A seminar on an antibody against a YcaO-domain protein: reading an interface one mutation at a time

Good afternoon. Our target is a YcaO domain-containing protein from Amycolatopsis, and the binder is an antibody Fv, a heavy-chain and a light-chain variable domain. Here are the two molecules, with residues numbered sequentially along each chain as shown.

The target: MYMTTVALAATEGAPQRRLDSNLVVDLLWALAAPELGIQHLRVVTGPGRIRLVVFSVAADARSGALAGKSLCENAIRSAPQLRGWYVEPGAADRPVARSD

The starting binder, heavy chain then light chain: VH: QVQLVQSGGEVKKPGASVKVSCKASGYTFNSPKLSWVRQAPGQGLEWMGWILPHFEITNYEQKFQGRVTMTTDTSTGTAYMELRSLTSDDTAVYYCARPIKDSTSRYSFGFLGVWGQGTTVTVSS VL: DIQLTQSPDSLAVSLGERATINCKSSQSLYGSKSHVNYDAWYQQKPGQPPKLLIYWLENRQSGVPDRFSGSGSGTDFTLTISSLQAEDVAVYYCQQYKRGPVTFGGGTKVDIK

Predicted complex (target, then binder):
Amino acid sequence: MYMTTVALAATEGAPQRRLDSNLVVDLLWALAAPELGIQHLRVVTGPGRIRLVVFSVAADARSGALAGKSLCENAIRSAPQLRGWYVEPGAADRPVARSD
Amino acid sequence: QVQLVQSGGEVKKPGASVKVSCKASGYTFNSPKLSWVRQAPGQGLEWMGWILPHFEITNYEQKFQGRVTMTTDTSTGTAYMELRSLTSDDTAVYYCARPIKDSTSRYSFGFLGVWGQGTTVTVSS
Amino acid sequence: DIQLTQSPDSLAVSLGERATINCKSSQSLYGSKSHVNYDAWYQQKPGQPPKLLIYWLENRQSGVPDRFSGSGSGTDFTLTISSLQAEDVAVYYCQQYKRGPVTFGGGTKVDIK
Repeated sequence: MYMTTVALAATEGAPQRRLDSNLVVDLLWALAAPELGIQHLRVVTGPGRIRLVVFSVAADARSGALAGKSLCENAIRSAPQLRGWYVEPGAADRPVARSD
Repeated sequence: QVQLVQSGGEVKKPGASVKVSCKASGYTFNSPKLSWVRQAPGQGLEWMGWILPHFEITNYEQKFQGRVTMTTDTSTGTAYMELRSLTSDDTAVYYCARPIKDSTSRYSFGFLGVWGQGTTVTVSS
Repeated sequence: DIQLTQSPDSLAVSLGERATINCKSSQSLYGSKSHVNYDAWYQQKPGQPPKLLIYWLENRQSGVPDRFSGSGSGTDFTLTISSLQAEDVAVYYCQQYKRGPVTFGGGTKVDIK
């Protein structure tokens, strides 16, 4: 199981909304396909900012990071409240390896 | 505890539209996903789609695409399902339903633990 | 789309006897990464909405008697009522929620013999 972080930010031209973190968790779970292998989500929000910790089952660290990024990109495409937002480059952090 | 209370039954003519309401009783409406399911007389359950309140995100079953609109008014805790261009095949009981939020945090939004009482829509000429 | 086929269409069971309802899926409902089966069961009595009984294959919803159990694997799922009671007369539906669109089985009517 891999732990990765993903950060989303509003562009300067978009509203700098602070979204309810519980609603963001609900959004992400509603959009998560089982094939992404996502097991847990932790979300912290601020004005024009969303930070996530994503725990996933994947073949390797890169695949785990892509699952989290793909989910967030889908959320940006799907939610009008995230229009003009983007996934920050280098948002994927070093995975935490677990004995499993 | 949480109940979903739906609007009353309706009789419609072919070609008309119907708009069914669904309100969370006793609580602020804050379900992560609300689904609509219908059941024709003597038939099984047919999933129509879901809406994610607060985010204006919908997912409709293919056969309803273009005929159905699902909306919410989060200030009143009320959801709506509008079905247009009705035919006799649309005669059914229409249910709103939501998942149980206190189960596991993953993929728990797929099964429906809380159901409205149903709204009978009859389409006849 | 994932098709669910229930069998039998109806069955009659004596009070206190075992009732067994089968559901077959056109695709596996097992998530290889999640390690769960995306199967649920509902009870529906005349004039009432469906009531959730079982989810994630074998988890009973709060307030559901322990005579109701779910079992199976992959494509074959079973709802068992270990000792049928009069209040268990209903139609039972299986459901998959692994892939959109959500689909239900055609239903199995359970009656007292």

Everything I describe, the structures and the outcomes alike, is computed from predicted complexes judged at their interface, and nothing has been measured. Whether any of these antibodies really binds is unknown.

Let me walk you around the site. Its centre is a helical surface on the target, with Leu23, Leu27 and Ala30 offering greasy contacts, Trp29 offering an aromatic one, and Asp26 adding a negative charge. At one side lie Pro34 and Glu35, followed by a loop with Gly37, and Val57 is close by. At the other side is a loop running through Ser78, Ala79, Gln81 and Leu82.

The starting antibody divides this surface between its chains. Heavy-chain Leu52, His54, Phe55 and Ile57, all in CDR-H2, cover the helix and the Ser78 to Gln81 loop. Heavy-chain Tyr107 and Phe109, in CDR-H3, lie against Trp29. Light-chain Lys33 and Tyr38 in CDR-L1, and Arg99 in CDR-L3, handle the Pro34 to Gly37 end. Each candidate changes the current baseline, and it replaces that baseline only if it is predicted to be better.

The first candidate is heavy-chain R106W. If you make this mutation in the binder, predicted binding to the target goes down. Arg106 sits in CDR-H3 and starts with only a marginal contact to target Gln39. With Trp106 the model no longer settles on a dependable placement, so its contacts can't be read. A plausible reason is that a large, nonpolar ring is a poor exchange for a charged side chain beside a polar glutamine. The baseline stays.

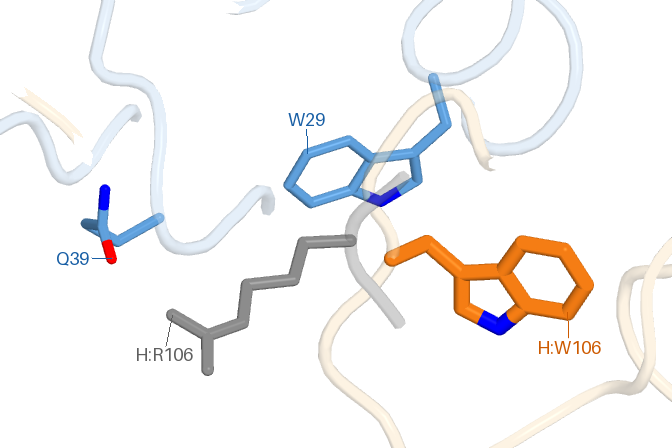
Heavy-chain R106W in close-up, with the old side chain in gray, the new one in orange, and target residues Trp29 and Gln39 in blue. Dashes in these pictures mark polar contacts in a single prediction; the text goes by what most predictions agree on, which may be fewer bonds.

Next, three light-chain mutations together: Y38I/K98F/R99K. Carrying them, the binder is predicted to be unchanged in binding relative to the baseline. Ile38 still rests against target Pro34, as Tyr38 did, and Phe98 makes only marginal contacts with Pro34 and Glu35. Lys99 loses the salt bridge Arg99 had with Glu35, and light-chain Lys33 loses its contacts too. The contacts alone would suggest a loss, so they don't explain the level result. The baseline stays.

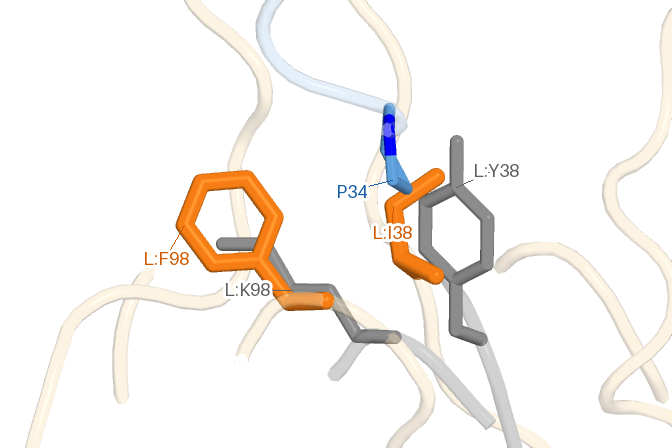
Light-chain Y38I and K98F, shown with target residue Pro34.

Now heavy-chain N30T, in CDR-H1. If it is applied to the binder, binding is expected to stay flat. Asn30 has no lasting contact with the target, and neither does Thr30. One small polar residue replaces another away from the interface, which probably explains why so little happens. We keep the baseline.

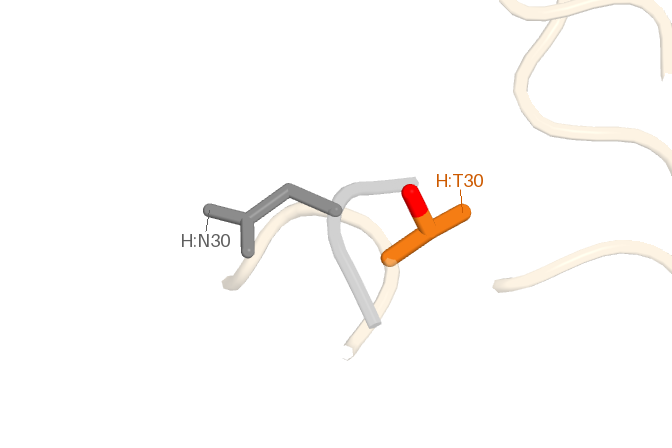
Heavy-chain N30T, where no target residue is close enough to be drawn.

Back to the light chain, with Y38W. Relative to the baseline, this candidate is predicted to bind about the same. Trp38 keeps the contact with target Pro34, one aromatic ring standing in for another, and that likely accounts for the result. Around it, light-chain Lys33 loses its hydrogen bond to the backbone of Glu35, while heavy-chain Lys33 gains one to the backbone of Ala30. The baseline is unchanged.

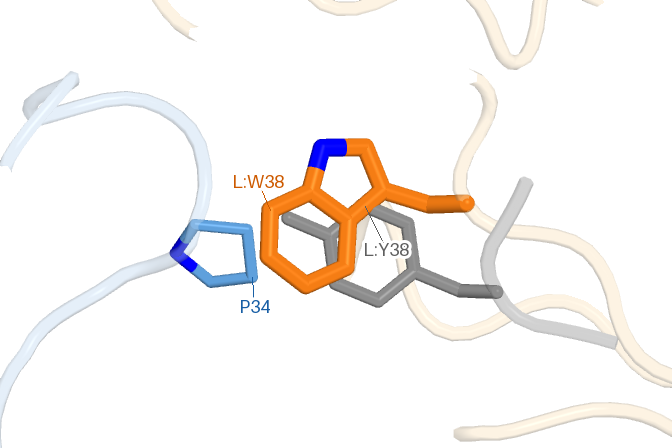
Light-chain Y38W beside target residue Pro34.

The following candidate is light-chain K33L. Carrying it, the complex with the target is predicted to be less stable than the baseline. Lys33 reaches from CDR-L1 to hydrogen-bond with the backbone of Glu35, and it also lies against Gly37 and Val57. Leu33 has no placement the model can commit to. Leucine is nonpolar and can't make that hydrogen bond, which may be what costs the design. The baseline holds.

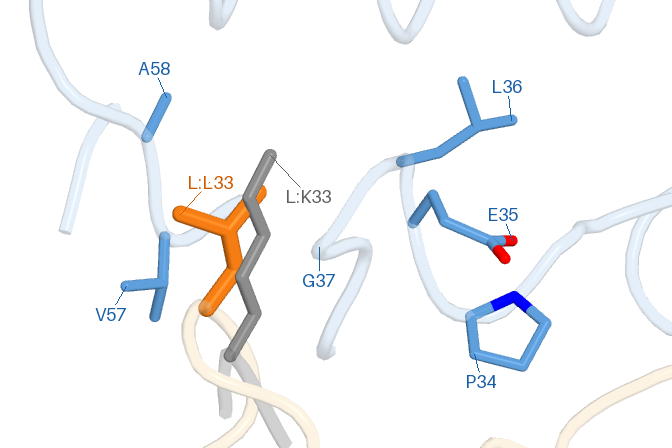
Light-chain K33L, with target residues Pro34, Glu35, Leu36, Gly37, Val57 and Ala58.

Turn to CDR-H2 and heavy-chain F55W. Make this mutation, and predicted binding to the target goes up by a large margin. Phe55 already sits among Leu23, Leu27, Ala79 and Gln81. Trp55 keeps all of those contacts, adds Val24, and its side chain hydrogen-bonds to the backbone of Leu23. The likely reason is that tryptophan offers a larger aromatic surface plus a polar N-H that phenylalanine lacks. This candidate becomes the new baseline.

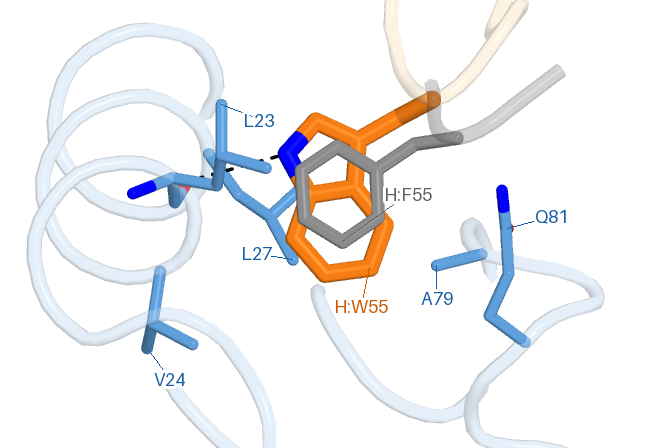
Heavy-chain F55W among target residues Leu23, Val24, Leu27, Ala79 and Gln81.

On that new baseline we try light-chain Y38N. Carrying it, the binder is predicted to be impaired in binding. Here Tyr38 touches Pro34 and also hydrogen-bonds to its backbone, and Asn38 keeps no lasting contact with the target. Asparagine is small and polar, so it probably gives Pro34 too little nonpolar surface, unlike the isoleucine and tryptophan we saw there earlier. The F55W design remains the baseline.

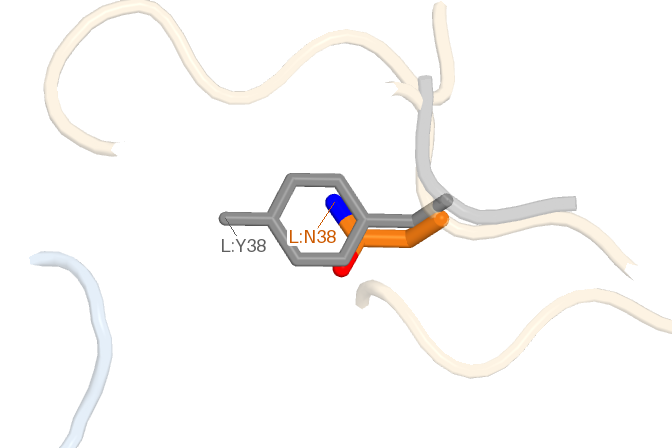
Light-chain Y38N, with the old binder laid onto the new pose and no target residue close enough to be drawn.

Next is heavy-chain S105G, in CDR-H3. If it is applied, binding is predicted to stay flat. Ser105 has only a marginal contact with target Trp29, and Gly105 has none that lasts. Neighbouring Arg106 also loses a hydrogen bond to Gln39. Since serine contributed so little, removing its side chain probably costs little. The baseline stays.

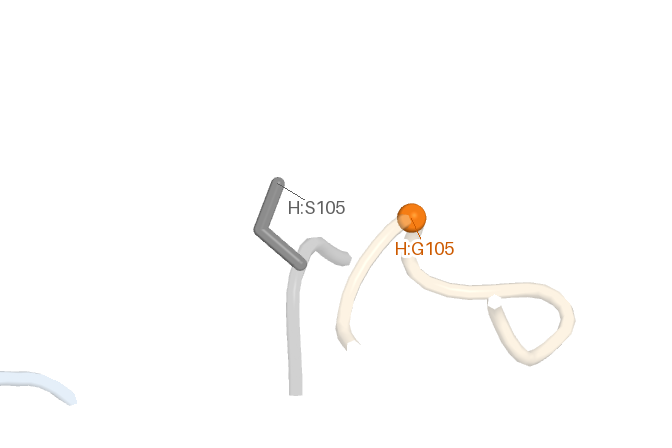
Heavy-chain S105G, with the old binder laid onto the new pose and no target residue close enough to be drawn.

Three heavy-chain mutations come next: W55F/I57F/T104I. Relative to the baseline, this candidate is predicted to bind far worse. Trp55 had its broad set of contacts and the hydrogen bond to Leu23's backbone, and Ile57 lay against Ser78 and Ala79, while Thr104 had no steady contact. None of the three replacements has a dependable placement. Losing tryptophan's hydrogen bond and adding a bulky ring at position 57 could both contribute, but the trio can't be separated. The baseline stands.

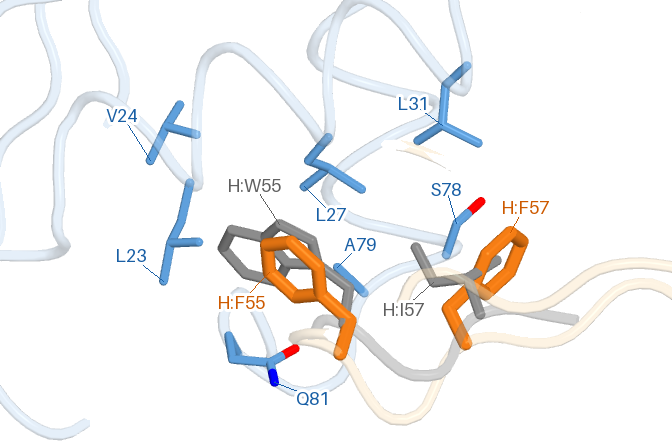
Heavy-chain W55F and I57F, with target residues Leu23, Val24, Leu27, Leu31, Ser78, Ala79 and Gln81.

Position 57 again, now with heavy-chain I57V alone. Carrying it, the complex is predicted to be more stable than the baseline. Val57 touches Ser78 and Ala79 just as Ile57 did, and neighbouring Trp55 gains a contact with Leu82. Perhaps the slightly smaller side chain suits these small target residues better, though the change in contacts is modest. This candidate is carried forward as the new baseline.

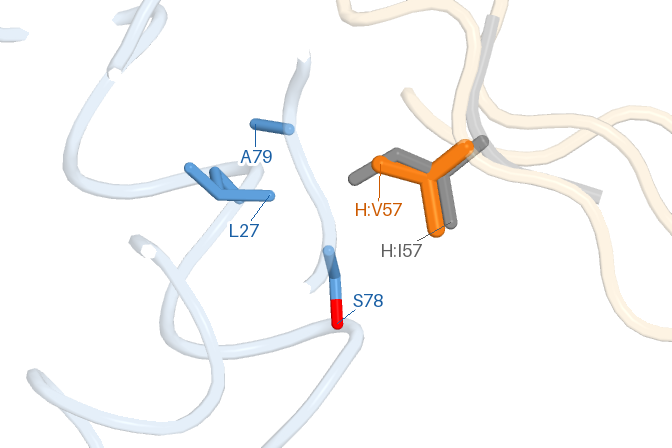
Heavy-chain I57V next to target residues Leu27, Ser78 and Ala79.

In CDR-H3, we look at heavy-chain Y107M. With this mutation in the binder, predicted binding to the target stays put. Tyr107 has a hydrogen bond to target Asp26 in the current model, and Met107, which has no polar group to replace it, makes no steady contact. The level outcome suggests that this hydrogen bond adds little. The baseline doesn't move.

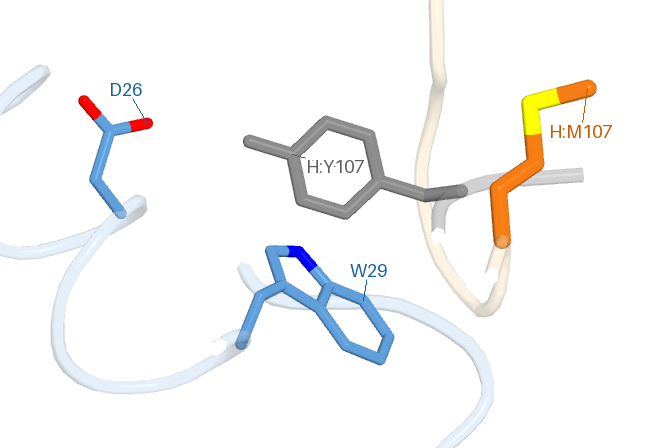
Heavy-chain Y107M, with target residues Asp26 and Trp29.

Now a heavy-chain triple: H54Y/R106K/S108G. Carrying it, the binder is predicted to be improved in binding over the baseline. Tyr54 keeps the contact with Leu23 and the hydrogen bonds to Gln81, and adds packing against Gln81. Lys106 lies against Trp29 and Gln39 and hydrogen-bonds to Gln39, where Arg106 had no steady contact. Position 108 touches nothing lastingly before or after. Tyrosine's larger ring and lysine's new contacts may both help, but the three arrived together, so none can claim the gain. This triple joins F55W and I57V in the new baseline.

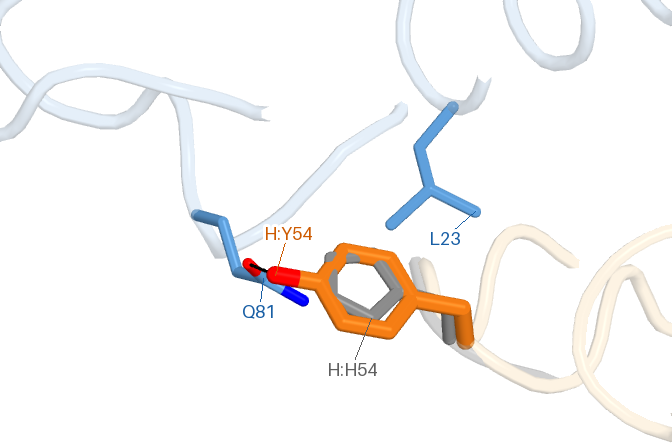
Heavy-chain H54Y, with target residues Leu23 and Gln81.

Next, heavy-chain K33W, in CDR-H1. If it is applied to the binder, binding is predicted to go down. Lys33 lies against Ala30 and hydrogen-bonds to its backbone, whereas Trp33 manages only a marginal contact there. Heavy-chain Trp50 and Trp55 pick up packing nearby, but Tyr54 loses its side-chain hydrogen bond to Gln81. The bulkier, uncharged tryptophan seems a poor substitute for lysine here. The baseline is kept.

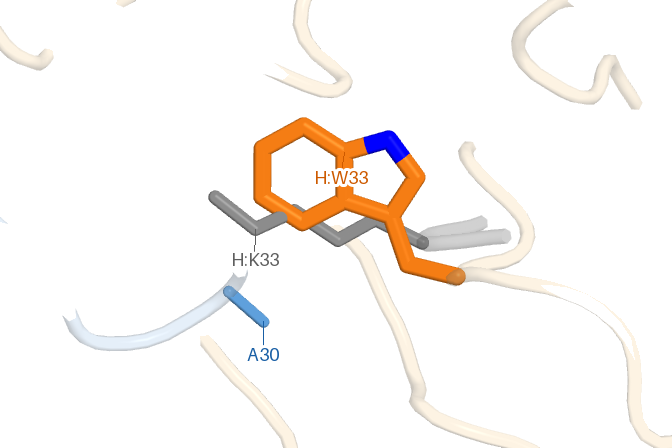
Heavy-chain K33W beside target residue Ala30.

We return to position 107 with heavy-chain Y107S. Relative to the baseline, it is predicted to bind about the same. In this baseline Tyr107 has no steady contact with the target, and Ser107 only grazes Trp29 and Ala32. With so little at stake on either side, a flat result is unsurprising, and it agrees with methionine at the same position. The baseline stays.

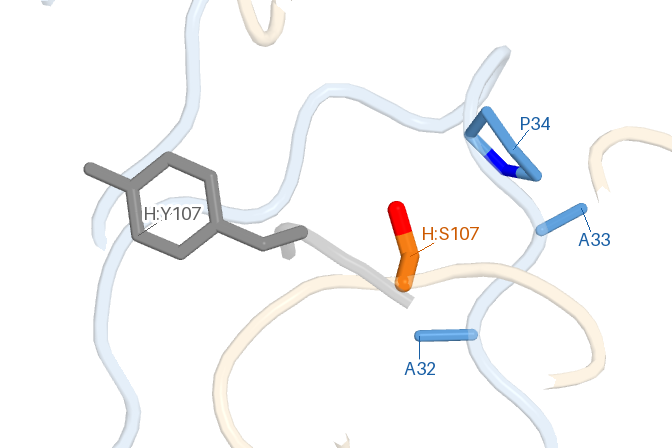
Heavy-chain Y107S, with the old binder laid onto the new pose and target residues Ala32, Ala33 and Pro34.

Here is a candidate spanning both chains: heavy-chain D102R with light-chain G31Y/S32P. Carrying it, the complex is predicted to be less stable than the baseline. Yet the new contacts look attractive. Arg102 forms a salt bridge with Asp26 and hydrogen-bonds to the backbone of Asn22, and light-chain Tyr31 packs against Pro34 and hydrogen-bonds to its backbone. Pro32 makes no steady contact. But the whole pose shifts, and heavy-chain Lys33 loses Ala30 while Tyr54 loses its side-chain hydrogen bond to Gln81. The new contacts probably don't repay what the shift costs, and we can't say which mutation causes it. The baseline holds.

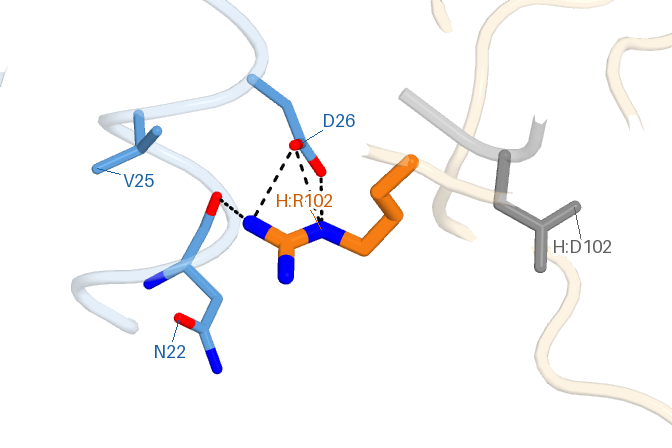
Heavy-chain D102R, with target residues Asn22, Val25 and Asp26.

Another heavy-chain triple: L52V/S103A/K106T. Make these mutations, and predicted binding to the target goes down. Leu52 lies against Leu27 and Ala30, while the shorter Val52 keeps only a marginal touch on Ala30. Thr106 loses lysine's hydrogen bond to Gln39 and most of its contact with Trp29. Position 103 has no steady contact either way. Shorter side chains at 52 and 106 may both reach too little of the target, but their shares can't be told apart. The baseline remains.

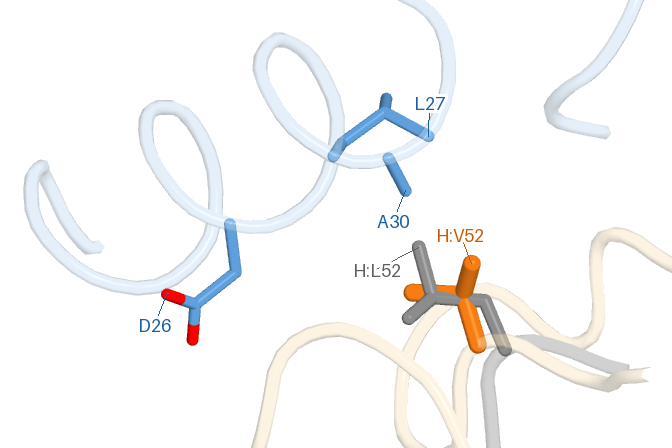
Heavy-chain L52V, with target residues Asp26, Leu27 and Ala30.

Finally, light-chain K33V. Carrying it, the binder is predicted to be impaired in binding relative to the baseline. In this baseline the Lys33 side chain hydrogen-bonds to the backbones of Glu35 and Val57, and the residue's own backbone hydrogen-bonds to Gln39. Val33 still touches Gly37 and Val57, but all those hydrogen bonds are gone. Nonpolar contact alone is probably not enough here. The baseline is not replaced.

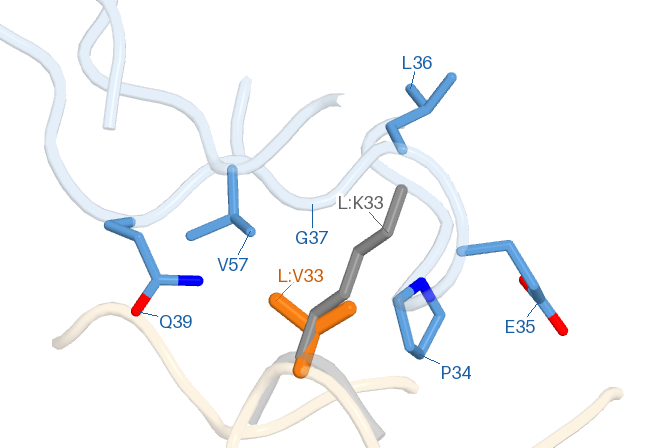
Light-chain K33V, with target residues Pro34, Glu35, Leu36, Gly37, Gln39 and Val57.

So the best design overall is the baseline we have just kept: the starting antibody with heavy-chain F55W/I57V/H54Y/R106K/S108G. It is predicted to bind far better than the start.

The final binder, heavy chain then light chain: VH: QVQLVQSGGEVKKPGASVKVSCKASGYTFNSPKLSWVRQAPGQGLEWMGWILPYWEVTNYEQKFQGRVTMTTDTSTGTAYMELRSLTSDDTAVYYCARPIKDSTSKYGFGFLGVWGQGTTVTVSS VL: DIQLTQSPDSLAVSLGERATINCKSSQSLYGSKSHVNYDAWYQQKPGQPPKLLIYWLENRQSGVPDRFSGSGSGTDFTLTISSLQAEDVAVYYCQQYKRGPVTFGGGTKVDIK

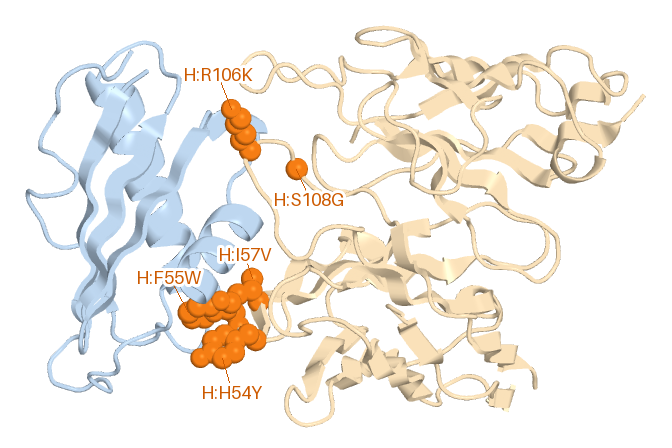
The whole final complex, with the target in pale blue, the binder in pale orange, and the side chains that differ from the start as orange spheres.

What does this target want from a binder? The predictions favor a heavy-chain CDR-H2 that fills the greasy surface between the helix and the Ser78 to Leu82 loop. Position 55 is the clearest case: a large aromatic side chain that can also hydrogen-bond, namely tryptophan, is favored over phenylalanine. At 57, beside Ser78 and Ala79, compact valine is favored over isoleucine, and phenylalanine looks risky, though it was only tried in company. Tyrosine at 54 and leucine at 52 look suitable, with the same caution.

For the polar rim, the predictions favor lysine at heavy-chain 33, near Ala30, and tryptophan is best avoided there. Lysine at heavy-chain 106 looks useful beside Trp29 and Gln39, while tryptophan is disfavored. On the light chain, lysine at 33 is favored over leucine and valine, although one combined change lost its contacts without a predicted penalty. At light-chain 38, Pro34 accepts tyrosine or tryptophan, and apparently isoleucine, but not asparagine. The salt bridge from light-chain Arg99 to Glu35 looks sensible, yet its value is unproven.

Heavy-chain positions 30, 105 and 107 tolerate the changes tried, so they are less promising places to look for gains. And be wary of adding a salt bridge for its own sake: in the one combination that gained one, the pose shifted and the predicted binding fell.